The target was a plasmid stabilization system protein from Planctomycetota, or possibly one domain of it. The site lay mostly on its helices, taking in a short stretch of strand, and the binder was a 125-residue nanobody.

Target sequence: MDYKLIWSPDALTDIEAIGDYISRDSAFYAESTVLKIYESPQSLVNFPKQGRVIPEIGNQNIRELFVFQYRIIYEIKCDEIHILTVIHGKRLLERDQI

Starting nanobody: EVQLVESGGGLVQPGGSLRLSCAASGVTSTTIRMGWFRQAPGKGREFVATHSDVRGRVRTNYADSVKGRFTISRDNAGNSVYLQMNSLRAEDTAVYYCLFVTASSGGGYIVYPYWGQGTQVTVSS

A model of the two together, with the target as the first chain:
């Protein structure tokens, strides 16, 4: 089954805000982090369950990938994978973010 | 299918200049990020310069080692990206790769990062 990877507008905004935040200290880390966040979920179209189920949610279809200190929150919906938001690993995922 | 073609590399003396070009064909969606990375022999690929425009948030960044010497630019259509490299040094010797990240809409965004094949830049006396 070929999955389609779909990014929410909020996820795109989150990624650029992360880049802005990091770039205050290091353009190198900002660009490396942003690129890695865009690239890491590409493997989900082949391995949709590779991310772990999010402990605070417990839904089998709502999972996360880690990129450095960041959590890429995604949902498996039929043949689509939706990147919902990207948050710092120290933050709790709030219900209104999904 | 998106295809990227880099050009403009070559051999140049220290203090010289080169202009790299990267042309994207087959792009049917919006380019939200474009840039240049480089890889010297025996080293990992490192960031050189990027430009992004994501939902009106515009950002341009340069690696500290090239700031003031290199300038990234693009054409109006967003299908080509350029790197003007001035005051070249031996440590700028590397294979230079262009990056395009495209986004298409259809109930959400479909985002793809694309890499070029690379063009060699050699700065040597």

Numbering is sequential along each chain, with no antibody scheme. Structures were computed, and every verdict on binding came from a predicted score for the interface, never from measurement. Each candidate was compared with the template, the best design up to that point. Replacements were always in the binder, and the residues they touched belong to the target.

## Candidate 1

We begin in CDR3, with I to K at position 110, where the isoleucine packed on target K4. The replacement was predicted to be neutral, and the template stayed. The lysine rested on I6 instead, apparently an even trade.

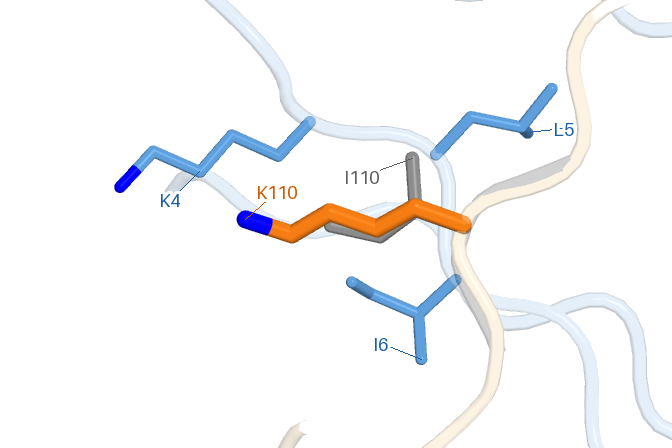
I to K at position 110 near target K4, L5 and I6, with the old side chain gray, the new one orange and target residues blue. The close-ups each come from a single predicted structure, whose polar contacts are dashed; the text goes by what most predictions agree on, which may be fewer bonds.

## Candidate 2

Next came V to I at position 101, a CDR3 valine with no steady target contact. This was computed to be favorable and became the template. The isoleucine packed on Y38, so one extra carbon probably let it reach the aromatic ring. Elsewhere, binder R59 gained a hydrogen bond to the E16 backbone, and binder N61 one to S23.

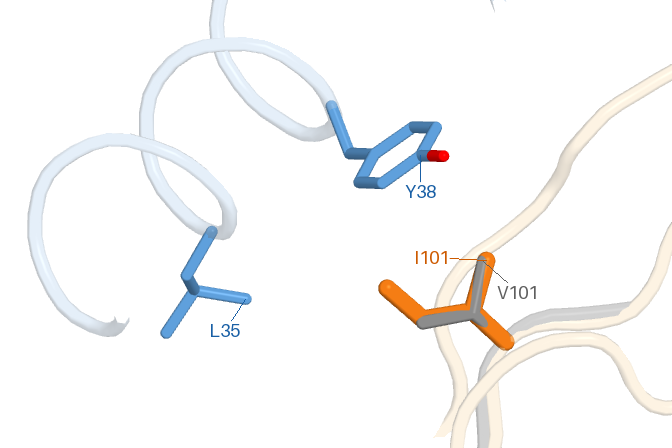
V to I at position 101, with target L35 and Y38.

## Candidate 3

G to L at position 108 added a side chain where CDR3 only grazed I6 and W7. The prediction was neutral, so glycine remained. The leucine did pack on I6, but that contact seemed to be worth little.

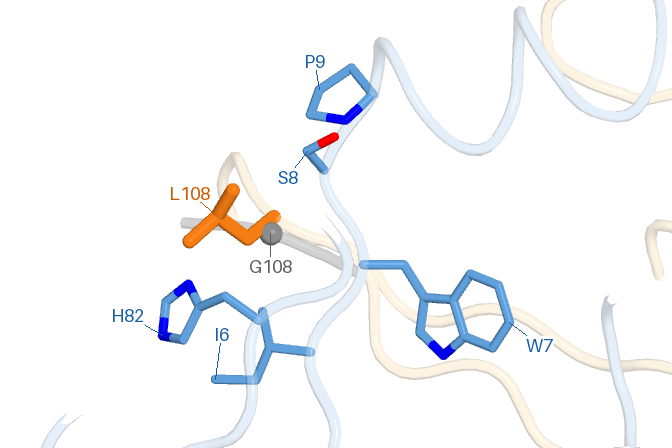
G to L at position 108, with target I6, W7, S8, P9 and H82.

## Candidate 4

V to N at position 111 changed a CDR3 residue that packed on W7 and Y38 and hydrogen-bonded to Q42 through its backbone. Predicted to be deleterious, it was dropped. The asparagine held no steady contact, and binder N61 and W115 lost hydrogen bonds to S23 and E39, despite new contacts elsewhere. A polar amide was probably a poor partner for two aromatic rings.

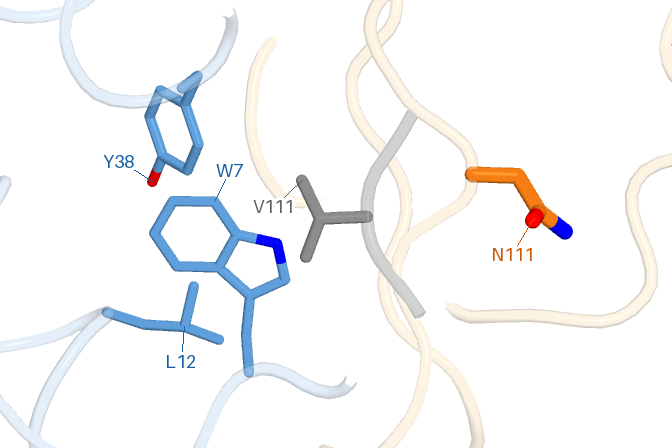
V to N at position 111, with target W7, L12 and Y38.

## Candidate 5

Now to CDR1, and R to Y at position 33. The arginine formed salt bridges with E16 and E31 and packed on V34. The candidate was superior by the score and took over as template.

The tyrosine kept the V34 packing and hydrogen-bonded to E31, while binder T50 lost its own bond to E31. Why might giving up salt bridges help? Burying a charge costs hydration, and binder R59 already paired with both glutamates, so a rigid, neutral ring may have fitted more cheaply.

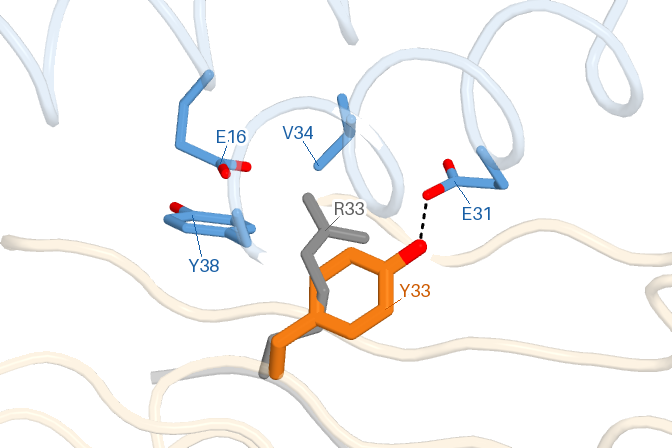
R to Y at position 33, with target E16, E31, V34 and Y38.

## Candidate 6

In CDR2, R to S at position 57 replaced an arginine that lay against E16, A17 and D20, forming a salt bridge with the last. This was predicted to be neutral and was not kept. The serine merely brushed E16 and D20, suggesting that the bridge was dispensable.

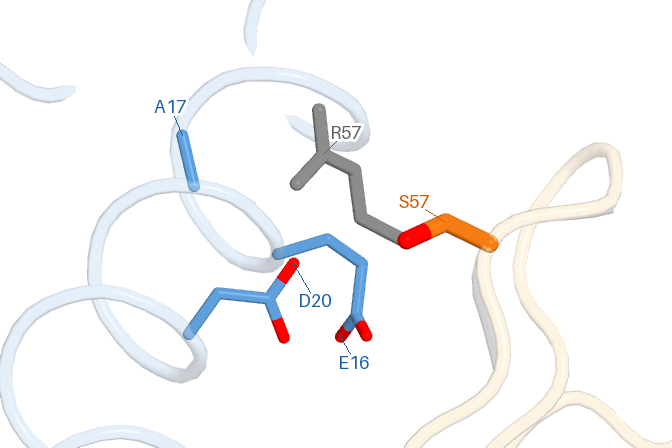
R to S at position 57, with target E16, A17 and D20.

## Candidate 7

Nearby, the arginine packing on P9 and hydrogen-bonding to T13 gave way in R to G at position 55. The computed effect was neutral, leaving the template alone. Glycine made no steady contact, so those interactions probably contributed little.

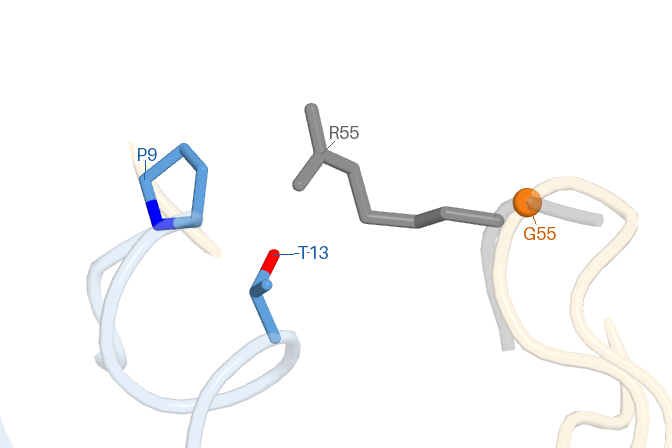
R to G at position 55, with target P9 and T13.

## Candidate 8

V to I at position 111 returned to the valine against W7 and Y38. By the score the two were level, and valine stayed. Isoleucine packed on both rings but lacked the backbone bond to Q42. Set beside the asparagine, this suggested that nonpolar packing mattered more than that bond.

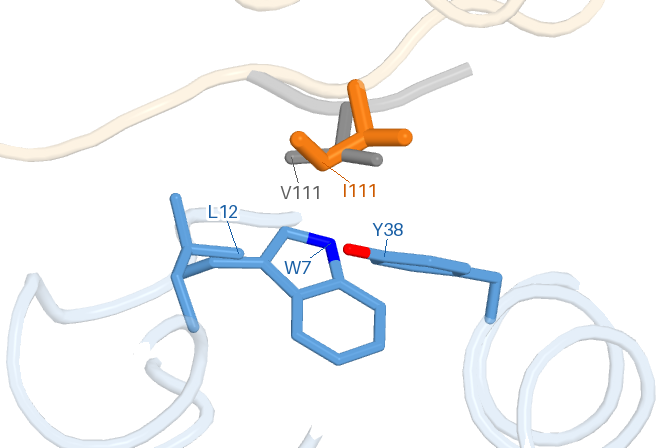
V to I at position 111, with target W7, L12 and Y38.

## Candidate 9

R to N at position 57 revisited the arginine paired with D20. It was predicted to be neutral, and the template held. The asparagine packed on E16 and hydrogen-bonded to D20; as with serine, a positive charge appeared unnecessary.

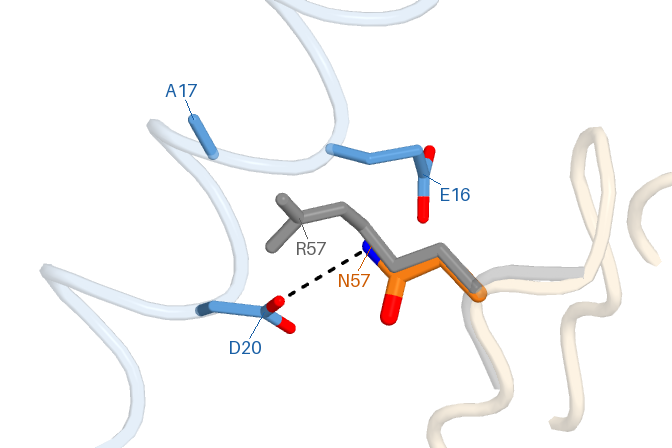
R to N at position 57, with target E16, A17 and D20.

## Candidate 10

V to T at position 54 put a hydroxyl on a CDR2 residue touching L12 and E16. The result was computed to be neutral and was set aside. Threonine kept only E16, but binder R55 now packed on L12, perhaps compensating.

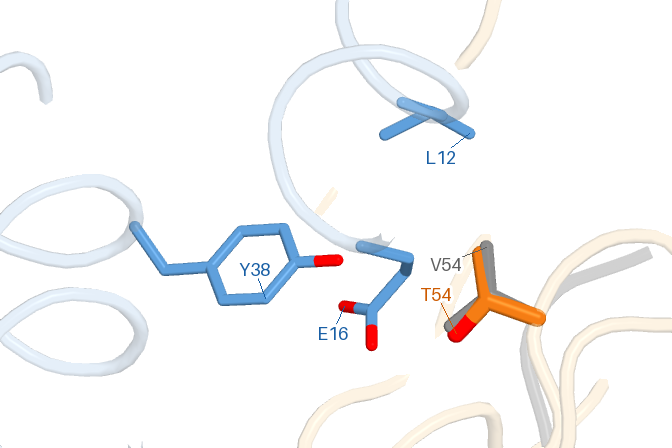
V to T at position 54, with target L12, E16 and Y38.

## Candidate 11

With T to S at position 31, the replacement fell on a CDR1 residue without steady target contact. The score scarcely moved, and threonine remained. Serine made no lasting contact either, which likely explains the tie.

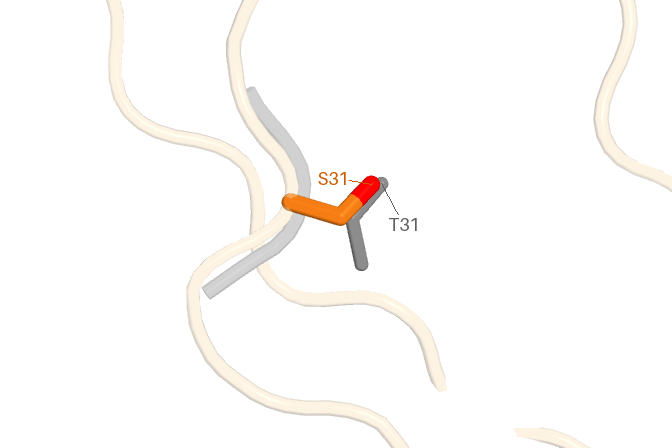
T to S at position 31, with no target residue close enough to be drawn.

## Candidate 12

G to R at position 108 went back to the glycine skimming I6 and W7. Predicted to be neutral, it was not adopted. The arginine packed on I6 and formed a salt bridge with E80, but came near the positive K4, so attraction and repulsion may have cancelled.

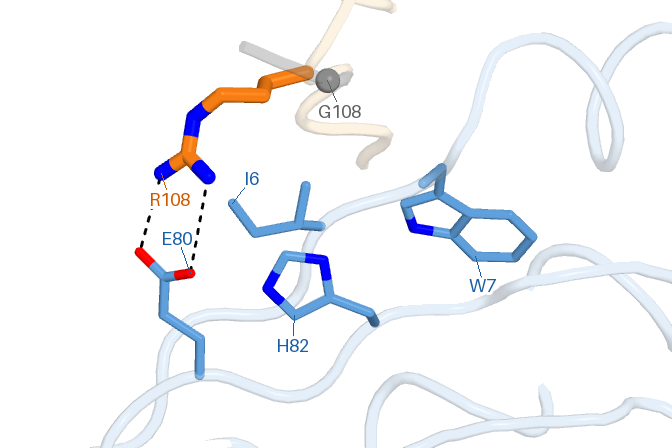
G to R at position 108, with target I6, W7, E80 and H82.

## Candidate 13

I to A at position 110 trimmed a side chain that, in this template, only brushed L5. The prediction was neutral, and isoleucine stayed. Alanine brushed L5 too; together with the lysine, this suggested that side-chain identity mattered little here.

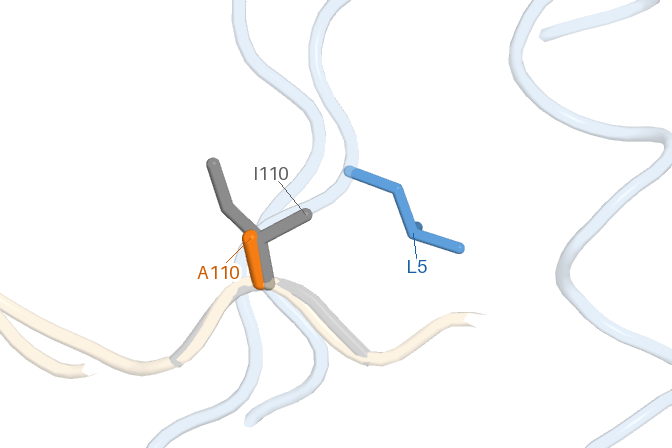
I to A at position 110, with target L5.

## Candidate 14

Further along CDR3, Y to H at position 112 exchanged a ring that packed on Q42. The candidate tied with the template by the score and was left behind. Histidine hardly reached Q42, implying that the packing was minor.

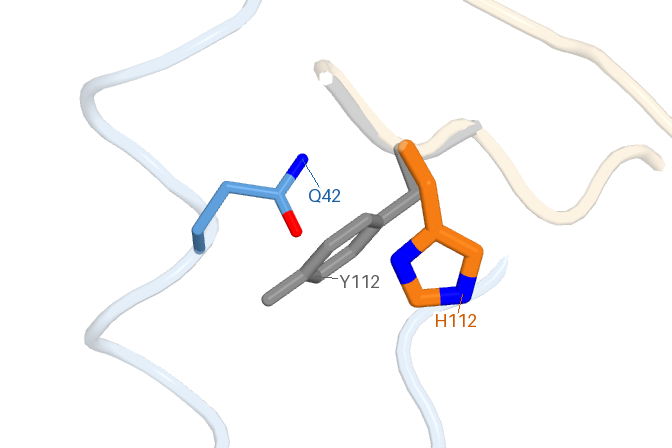
Y to H at position 112, with target Q42.

## Candidate 15

R to S at position 55 again replaced the arginine touching P9 and T13. It was computed to be neutral, so arginine remained. Serine, like glycine, had no steady contact, reinforcing the inference that this position carried little.

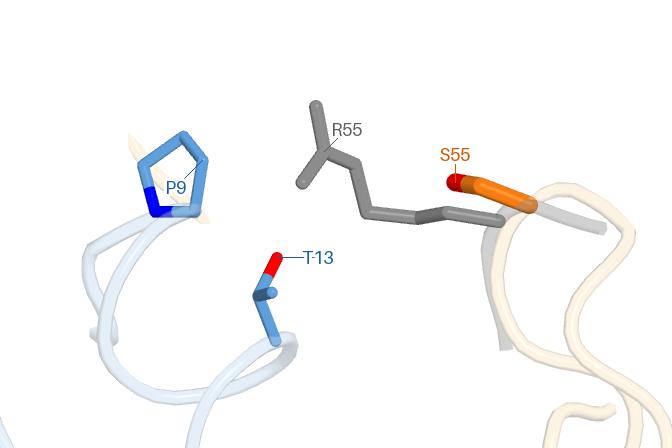
R to S at position 55, with target P9 and T13.

## Candidate 16

Y to K at position 33 replaced the tyrosine that hydrogen-bonded to E31 and packed on V34. This was computed to be unfavorable, and tyrosine was retained. Lysine formed a salt bridge with E31 and binder T50 regained its hydrogen bond, but the V34 packing disappeared. Both positive residues had now trailed tyrosine, so the spot seemed to prefer a ring with a hydroxyl to a flexible, charged chain.

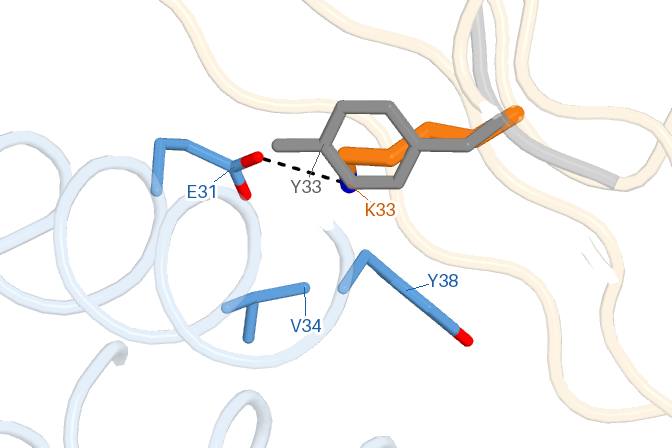
Y to K at position 33, with target E31, V34 and Y38.

## Candidate 17

The tyrosine against Q42 changed again with Y to R at position 112. A neutral prediction left the template in place. Arginine, like histidine, only grazed Q42, apparently at no cost.

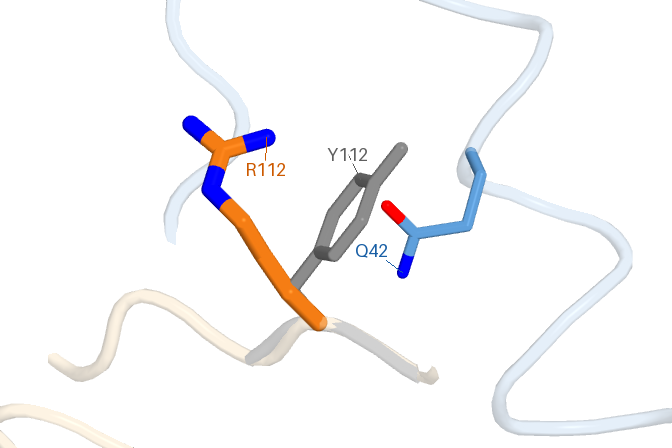
Y to R at position 112, with target Q42.

## Candidate 18

P to I at position 113 altered a CDR3 proline packed on E39 and Q42. It was predicted to be beneficial and became the template. Isoleucine kept both contacts and added Y38. Covering more of that ring probably outweighed the losses, which included the Q42 contacts of binder V111 and Y112.

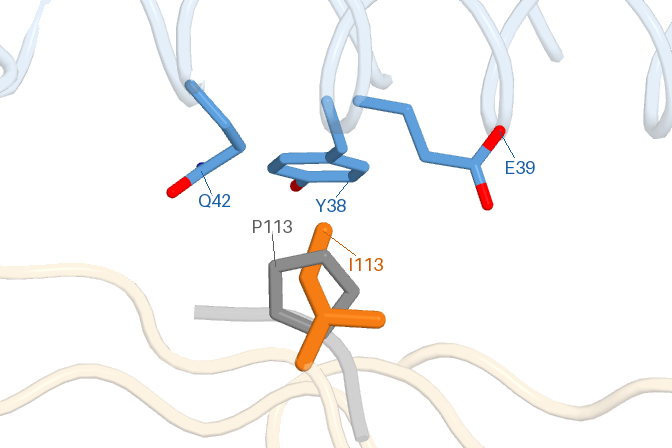
P to I at position 113, with target Y38, E39 and Q42.

## What the predictions favored

The best design carried V to I at position 101, R to Y at position 33 and P to I at position 113. It was far superior to the start by the score, and its interface was predicted with confidence.

Final nanobody: EVQLVESGGGLVQPGGSLRLSCAASGVTSTTIYMGWFRQAPGKGREFVATHSDVRGRVRTNYADSVKGRFTISRDNAGNSVYLQMNSLRAEDTAVYYCLFITASSGGGYIVYIYWGQGTQVTVSS

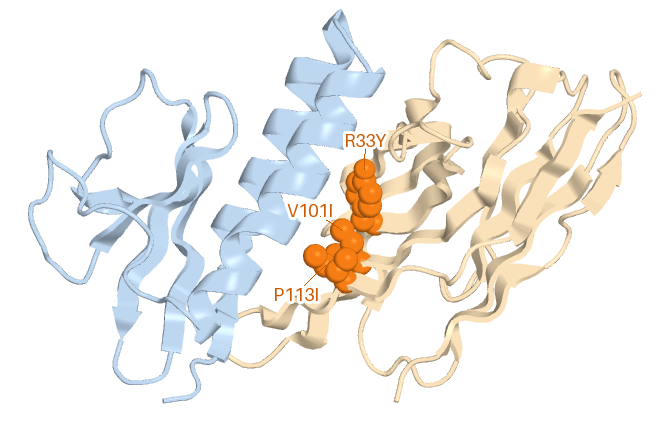
The whole final complex, with the target pale blue, the binder pale orange and side chains that differ from the start as orange spheres.

The predictions favored nonpolar packing around target Y38, with isoleucine at binder positions 101 and 113, and valine or isoleucine at 111, which also met W7. At position 33 they favored tyrosine, hydrogen-bonded to E31 and resting on V34.

Other contacts persisted but were never tested by replacement. Binder R59 paired with the acidic E16, D20 and E31, and binder Y109 bonded to W7 backbone to backbone. Binder F37, L99 and W115 covered L35, while binder F47 lay on A27 and F28.

Binder positions 31, 54, 55, 57, 108, 110 and 112 tolerated the replacements tried, without predicted gain. The choices to avoid, by these predictions, were a polar residue such as asparagine at 111 and a positive charge at 33, however inviting the nearby glutamates looked.